The target is acylneuraminate cytidylyltransferase from the Terrabacteria group.

Target sequence: MSDVKAEGRCLAVIPARGGSKGIPGKNIQPVAGKPLLAYAIECLLDSGADLDIAVSSDSERILDVAREYGGVRALRRPDSISGDRAATEDALIDALDRMEAKTGAPYDAVLTVQPTSPFRTPGTVRGFLARWAELREEGGCDAMLTLHESVADHWVRDDAGFRRLFPDEPRRRQGRRPVYVEDSCLYITAADALRETRSVLGHNVDAYVIDEREALDINEPVDLEYARWLMGENGPSAARGRSVIEPRADYRSYVHEDMEALGVSSRFPLVAPENSMAGSPTQ

Starting binder: SIDFLRYDGKEQFILMTPVLDRAARGSEGLTERQRRLYRGALEYISASPNAPEPAREQARELL

This is the structural model for those sequences.
């Protein structure tokens, strides 16, 4: 099996804003010698899937990364859909409209490929698209998303206080049935459904389960450092001389107790983005 | 000893990386209790599926 084709014409869109609240210049932060965005682009190219590929951004620096790749369109996102409150789907529909105009033919589906999932593999892209083709043949669904399983014991808060979300499940981690968590790694949506609903979830959505290692989504500086470490960069000390952050307060308290017992610090240096001198346009 | 099984992969990263960094500087200044904790932690890290191969190799070298 050398190639997997999505049924009909498929546009892959990588929505990559220049601004980010959690990590300055997130999409161009270096991870193991490459900007974060490059992992999404290379994953799609290495998949061999029959896709048109577009990067949508308000940042010329991000678009310059895209322009280094053959087979990738760099689309400058209009300012009207680039603000902090703009929905990702606005960028997807803009890319869809512009690519249909450029190619002179409609697309049947939009594959949404988030740049913040650097561990997504080409094999997962192929499997996802193969499953999409089956779903479209079967009918009944016009969207699909990735999920990964979690065995965490979830709690909810209401007016009466806190309670376990699934109180009949065992307290031991190994004994609980999984729940499934949206990771934003991949979405695919029929083009008409995306336009009608303005949602990647369409009218009727099904799921494709991925490995939790592929599901890592980079939102906070510690996620970025973890990704760097998993990809073979040295730990936090390799970034010596950078500013430091504290771990988030929501880490379990016994992580800090074990660190104290070992006499080590929980601080993590931030690494400036490769293009940090350009600054963030929004915060 | 440190019970790594109660941690997820990111929490293990938060603990493992400063352990490797400190152990690489040698045992000078560690209490006897801390030396035992470090030995156990390095043994876990050396075989952990939640650590990349360079980190596992480093842990083996420090044992």
């Amino acid at each position: 099996m050398s190639d997997v084709k999505a049924e009909g014409r498929c546009l892959a869109v990588i929505p990559a804003r220049g601004g980010s609240k959690g990590i300055p210049g997130k999409n161009i932060q270096p991870v193991a010698g490459k900007p974060l965005l490059a992992y999404a682009i290379e994953c799609l190219l290495d998949s061999g899937a029959d896709l048109d590929i577009a990067v949508s951004s308000d940042s010329e620096r991000i678009l310059d990364v895209a322009r280094e790749y053959g087979g990738v369109r760099a689309l400058r996102r209009p300012d009207s859909i680039s603000g902090d409150r703009a929905a990702t789907e606005d960028a997807l529909i803009d890319a869809l409209d512009r690519m249909e105009a450029k190619t002179g033919a409609p697309y049947d589906a939009v594959l949404t490929v988030q740049p913040t999932s650097p561990f997504r593999t080409p094999g997962t892209v192929r499997g996802f698209l193969a499953r999409w083709a089956e779903l479209r043949e079967e009918g009944g669904c016009d969207a699909m998303l990735t999920l990964h399983e979690s065995v965490a014991d979830h709690w909810v808060r209401d007016d009466a206080g806190f309670r376990r979300l699934f109180p009949d499940e065992p307290r031991r981690r190994q004994g609980r049935r999984p729940v499934y968590v949206e990771d934003s790694c991949l979405y695919i949506t029929a083009a008409d459904a995306l336009r009608e609903t303005r949602s990647v979830l369409g009218h009727n959505v099904d799921a494709y389960v991925i490995d939790e290692r592929e599901a890592l989504d980079i939102n906070e500086p510690v996620d970025l450092e973890y990704a760097r470490w998993l990809m073979g960069e040295n730990g936090p000390s390799a970034a010596r001389g950078r500013s430091v952050i504290e771990p988030r307060a929501d880490y379990r308290s016994y992580v800090h107790e074990d660190m104290e017992a070992l006499g080590v610090s929980s601080r993590f240096p931030l690494v400036a983005p490769e293009n940090s001198m350009a600054g963030s346009p929004t915060q | 000893s440190i019970d790594f099984l109660r941690y997820d992969g990111k929490e293990q990263f938060i603990l493992m990386t400063p352990v490797l960094d400190r152990a690489a500087r040698g045992s000078e200044g560690l209490t006897e209790r801390q030396r035992r904790l470090y030995r156990g932690a390095l043994e876990y890290i050396s075989a952990s599926p939640n650590a990349p191969e360079p980190a596992r190799e480093q842990a083996r070298e420090l044992l």

All structures and binding changes here are computed, not measured, and reflect how a prediction model rates each variant's interface.

The first round edits the binder at G9→V, F13→N, M16→F and P52→L. G9 grazes target Y226, F13 packs against target E225, Y226 and W229, M16 against W229, and P52 against W229 and L230. With these edits, predicted binding weakens sharply. The model cannot place the variant reliably, perhaps because so much packing around W229 is disturbed at once. The starting design remains the template.

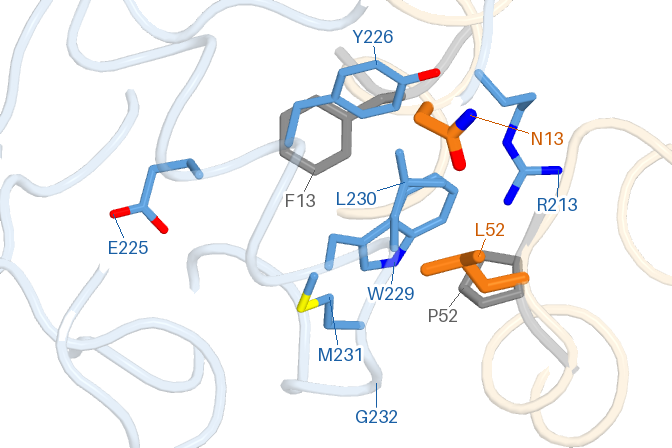
F13→N and P52→L overlaid on the earlier pose near target Y226, W229 and L230, with old side chains gray, new ones orange and target residues blue. Throughout, dashed lines are the polar contacts of just the one model drawn; some don't hold up in repeat predictions, and the text doesn't count them.

Next come L5→I, D8→E, K10→A and D21→E. L5 and D8 brush target R173, K10 pairs with target D223 and lies against Y226, and D21 pairs with target R240. This variant will presumably bind much more weakly than the template. No dependable pose emerges. Alanine cannot keep the lysine's salt bridge, though any of the edits could contribute.

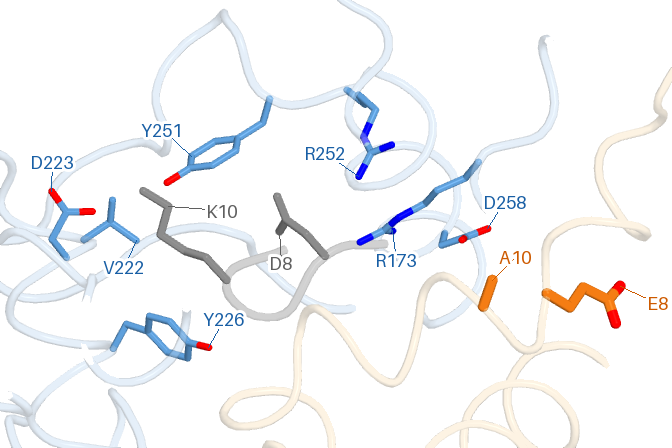
K10→A and D8→E overlaid on the earlier pose, with target R173, D223 and Y226.

Round three tests Y38→H alone. This tyrosine, in the binder's second helix, packs on target L262 and hydrogen-bonds to its backbone. Computed binding is far weaker, with no trustworthy placement. The smaller, more polar ring may cover the leucine less well in this template.

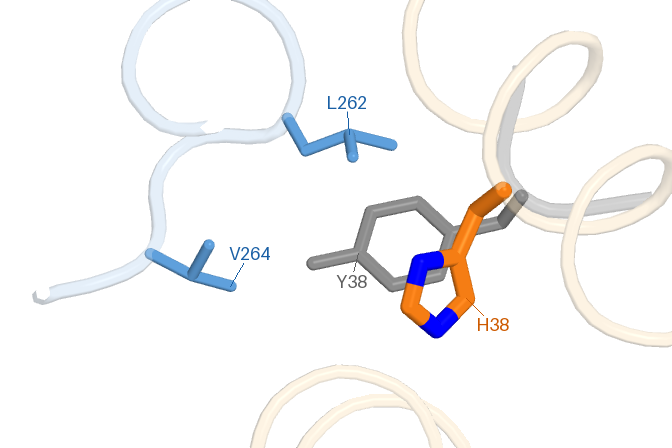
Y38→H overlaid on the earlier pose, beside target L262 and V264.

M16→I changes a first-helix methionine resting on target W229. The predicted outcome is a large loss of affinity, and the pose is uncertain. Isoleucine is also hydrophobic, but it branches near the backbone and may not follow the indole surface as flexible methionine can.

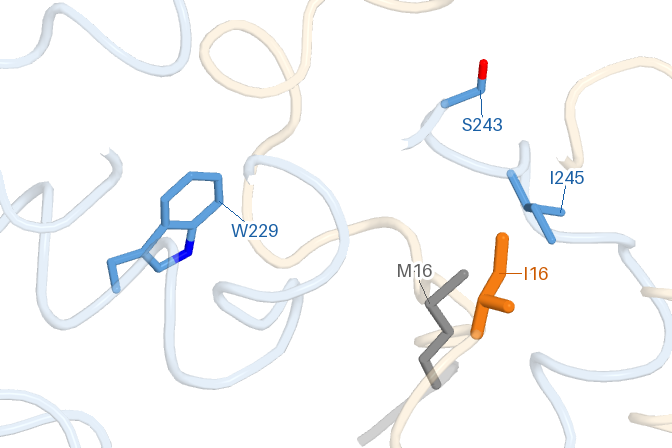
M16→I with target W229, S243 and I245.

Round five combines R6→Q, Y7→Q, D21→F and Q34→H. R6 forms a salt bridge with target D258, while Y7 packs along target Y254, V255 and D258, hydrogen-bonding to D258 and the Y254 backbone. D21 pairs with target R240, and Q34 skims target A261 through G263. Predicted affinity is greatly reduced, with no convincing pose. Giving up the charge pairs and the aromatic ring together is a plausible cause.

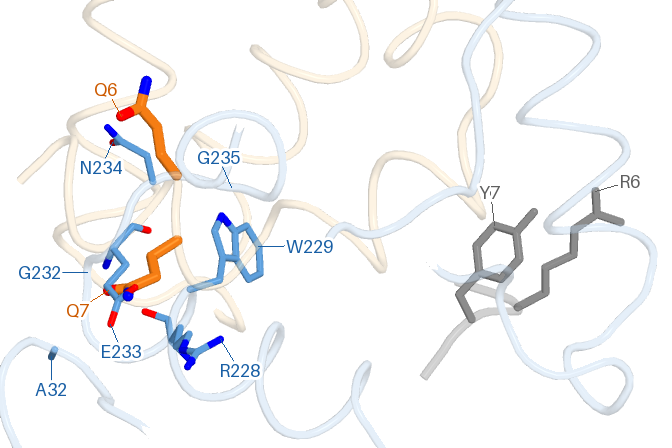
Y7→Q and R6→Q overlaid on the earlier pose, with target R228, W229 and G232 through G235.

The next edits are R6→T, P18→Y, Y38→I and A55→V. The old binder residues meet target D258, the M259/V264 patch, L262 and W229, respectively. With this set, modelled binding falls steeply, and the docking is unreliable. Lost polar contacts at binder positions 6 and 38, or crowding at 18 and 55, could each be responsible.

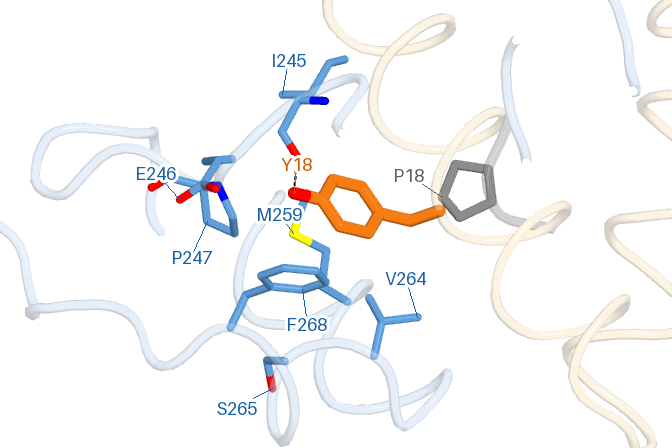
P18→Y near target M259, V264 and F268.

M16→W returns to the methionine on target W229. The variant is expected to bind far more weakly than the template, and it finds no secure pose. Tryptophan joins isoleucine and the phenylalanine tried with other edits, suggesting that this position needs a slender, adaptable chain as well as hydrophobicity.

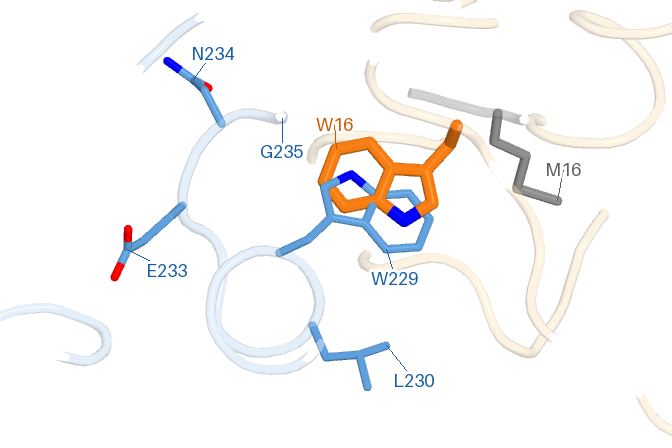
M16→W overlaid on the earlier pose, near target W229 and L230.

Round eight is P18→A, at a first-helix proline that packs on target M259 and V264. Computed binding is tighter, and this becomes the template. A18 only grazes V264, but contacts appear elsewhere: the binder's G9 backbone hydrogen-bonds to target E212, its Q34 bonds to the target A261 backbone, and its P54 packs on target G232. Alanine restores the backbone NH that proline lacks, so I suspect a more regular helix seats the whole binder better.

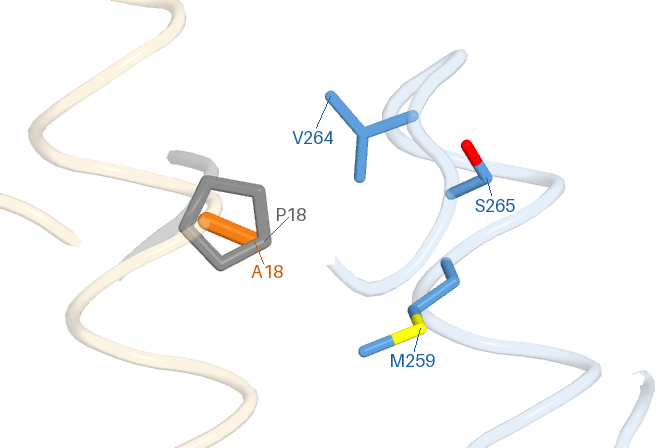
P18→A with target M259, V264 and S265.

On this template come R6→S, D8→V, F13→Y and L37→A. R6 lies on target Y254 and pairs with D258, D8 sits near the like-charged target E212, F13 packs on target E225, Y226 and W229, and L37 touches target A261. A large loss of affinity is predicted, without a credible pose. Any relief of repulsion at D8 is presumably outweighed by the other edits.

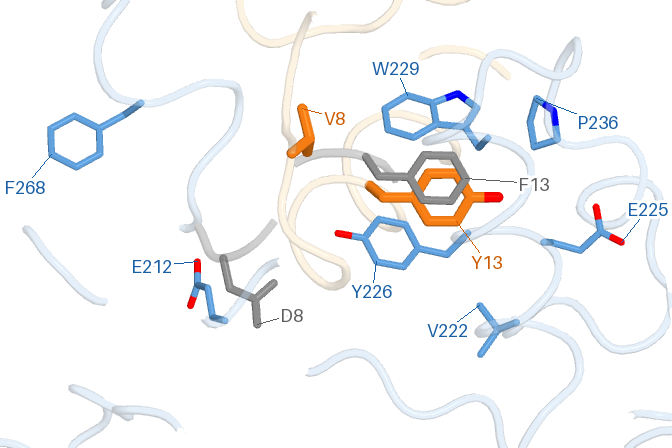
F13→Y and D8→V with target E212, E225, Y226 and W229.

Round ten brings I14→Y, A18→W, D21→Q and A55→W. I14 packs on target V222 and L270, A18 and D21 lightly touch target V264 and R267 respectively, and A55 rests on target W229. Modelled affinity is much reduced, and the placement is doubtful. So many large rings may not fit where compact side chains sat.

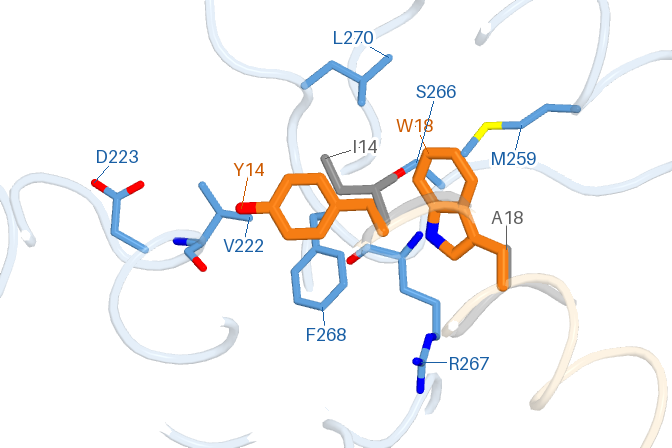
I14→Y and A18→W overlaid on the earlier pose, with target V222, M259, F268 and L270.

The following round combines R22→A, R25→A, Y38→H and P54→S. R22 packs on target V264, R25 has no lasting target contact, Y38 holds target L262, and P54 lies on target G232. With these edits, predicted binding improves greatly, and the variant becomes the template, retaining A18.

H38 keeps both the packing and the backbone hydrogen bond at L262. A22 and A25 brush target R267, while S54 skims target W229 and G232. Binder F13 and T17 gain packing on target P236, and Y7 on target D258. The E212 repulsion disappears, as do the hydrogen bonds gained in round eight. Removing the arginines may ease the approach to positively charged R267, but no edit can be credited individually. Y38→H alone was strongly unfavorable in the starting design, so its effect seems to depend on context.

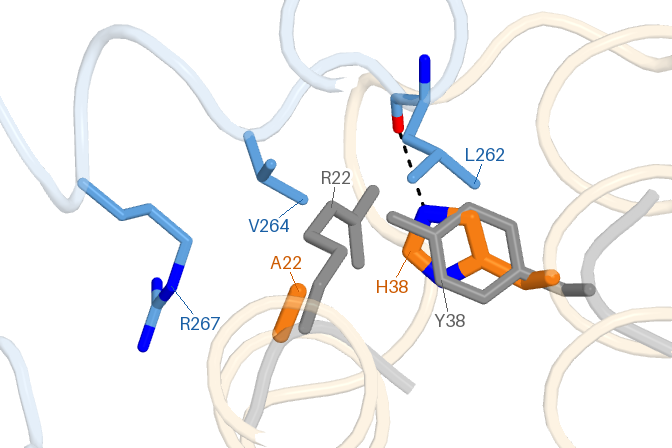
Y38→H and R22→A with target L262, V264 and R267.

Next are D8→S, P52→S, S54→L and E61→R. D8 and E61 have no persistent target partners, P52 packs on target W229 and L230, and S54 skims W229 and G232. The variant will presumably bind far more weakly than the template. S52 touches and hydrogen-bonds to W229 but leaves L230, and L54 only brushes the target loop at G232. Despite new hydrogen bonds elsewhere, binder F13 and T17 lose target P236 and A18 loses target F268, which suggests poorer seating.

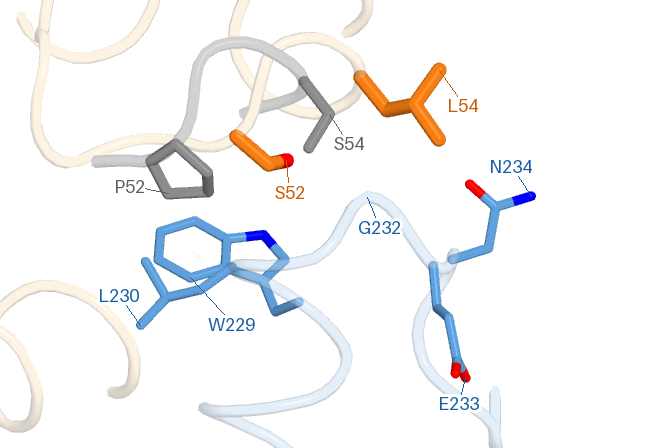
P52→S and S54→L with target W229, L230 and G232 through N234.

Round thirteen makes T17→W, A18→N, D21→Q and S54→Y. T17 packs on target W229 and P236, A18 on target V264 and F268, and S54 grazes W229 and G232. D21 now pairs with target R267, hydrogen-bonds to S237 and the A238 backbone, and packs on S237 and F268. Computed binding is much weaker. The binder adopts a different pose, with W17 against target V222 and I245, N18 and Q21 against target Y251, and Y54 bonded to target E225. Added bulk and the lost salt bridge probably make the earlier fit untenable.

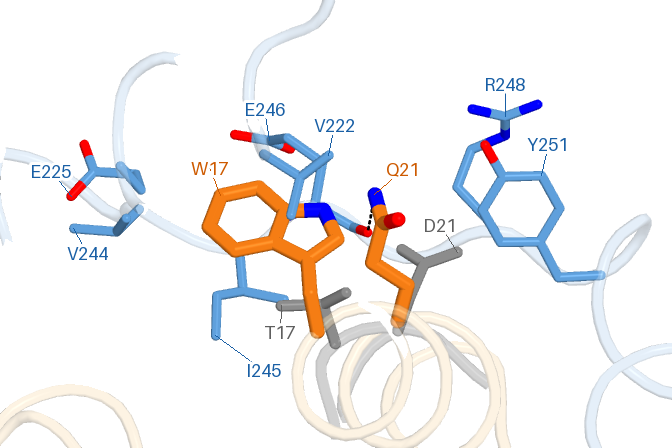
D21→Q and T17→W with the old binder overlaid on the new pose, near target V222, I245, R248 and Y251.

P52→W replaces the loop proline lying on target W229 and L230. The prediction is a large loss of affinity, with no reliable pose. Leucine and serine also fared badly here, alongside other edits, so proline may supply both a compact contact and the loop's shape.

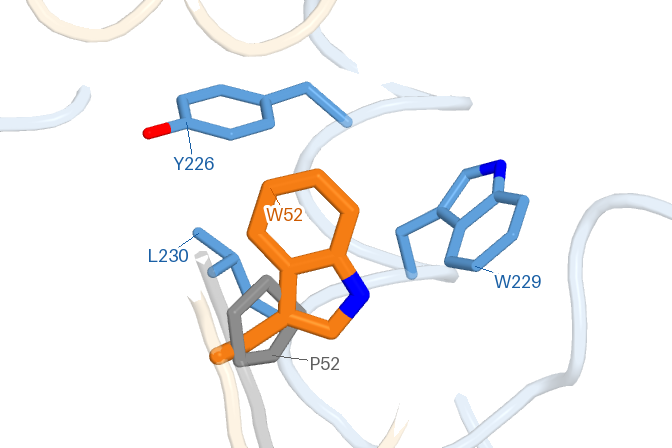
P52→W with target Y226, W229 and L230.

A25→K changes an alanine that just reaches target R267. Predicted affinity is sharply reduced. K25 finds no stable partner, and although binder F13, I14 and L15 gain packing elsewhere, the contacts with target P236 and between A18 and target F268 vanish. A positive charge near R267 may shift the helix, which would also fit the improvement that accompanied removing R25.

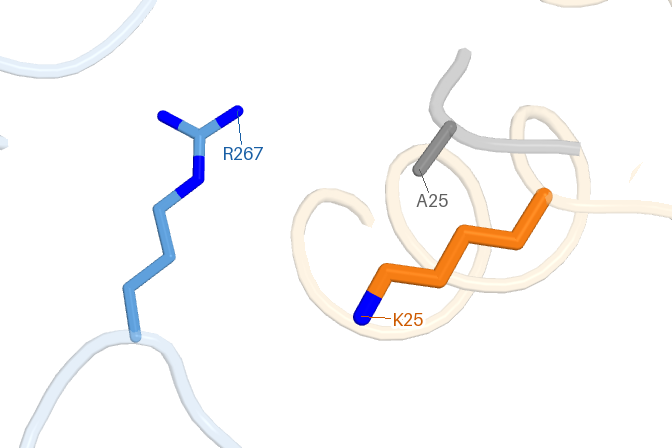
A25→K beside target R267.

Round sixteen combines K10→L, A25→V, R33→A and L37→P. K10 pairs with target D223 and packs on V222 and Y226, A25 brushes target R267, R33 grazes target A261, and L37 packs on it. With these edits, predicted binding weakens, though less drastically. L10 keeps the packing but loses the salt bridge, and V25 still brushes R267. A33 loses contact, P37 only skims A261 and L262, and binder Q34 leaves L262. The missing charge pair and a proline in the second helix are both plausible causes.

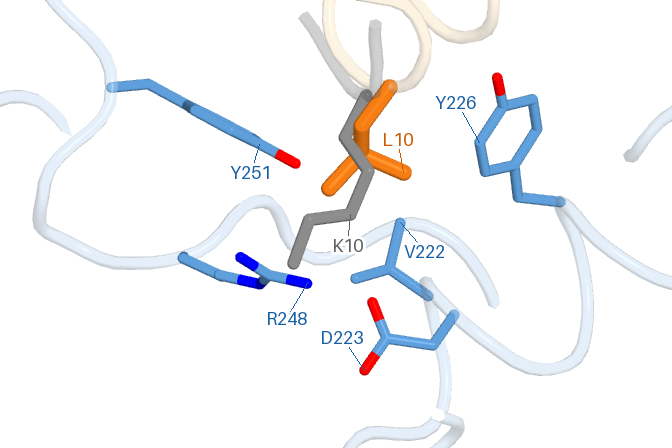
K10→L with target V222, D223 and Y226.

The best design is the round eleven template, carrying P18→A, R22→A, R25→A, Y38→H and P54→S. Its modelled interface is confident, and it is predicted to bind far better than the start.

Final binder: SIDFLRYDGKEQFILMTAVLDAAAAGSEGLTERQRRLHRGALEYISASPNAPESAREQARELL

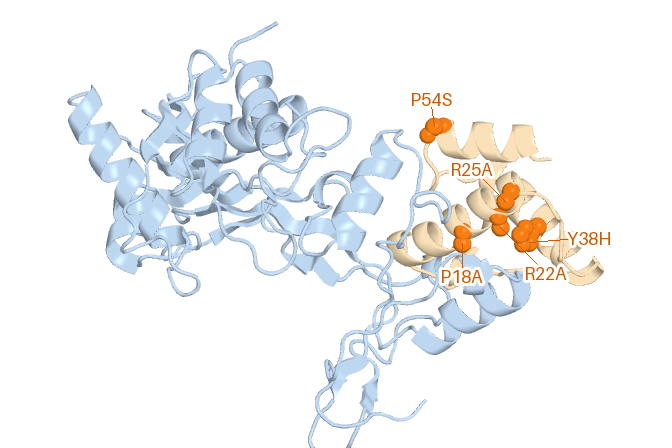
The final complex, with the target pale blue, the binder pale orange and side chains that differ from the start as orange spheres.

The predictions favor a binder that surrounds target W229 with aromatic F13, flexible M16 and compact T17, A51, P52 and A55, with F13 and T17 also reaching target P236. Along the target helix from Y254 to L262, they favor aromatic Y7, hydrophobic I2, L15, V19 and L37, and a residue at binder position 38 that both packs on L262 and hydrogen-bonds to its backbone. Complementary charges complete the interface: binder R6, K10 and D21 pair with target D258, D223 and R267, although none was tested alone.

Facing target V264, R267 and F268, the modelled preference is for small, helix-friendly alanines at binder positions 18, 22 and 25. The predictions argue against proline at 18, positive charge at 25, branched or aromatic replacements for M16, and bulky rings in place of the compact residues around W229.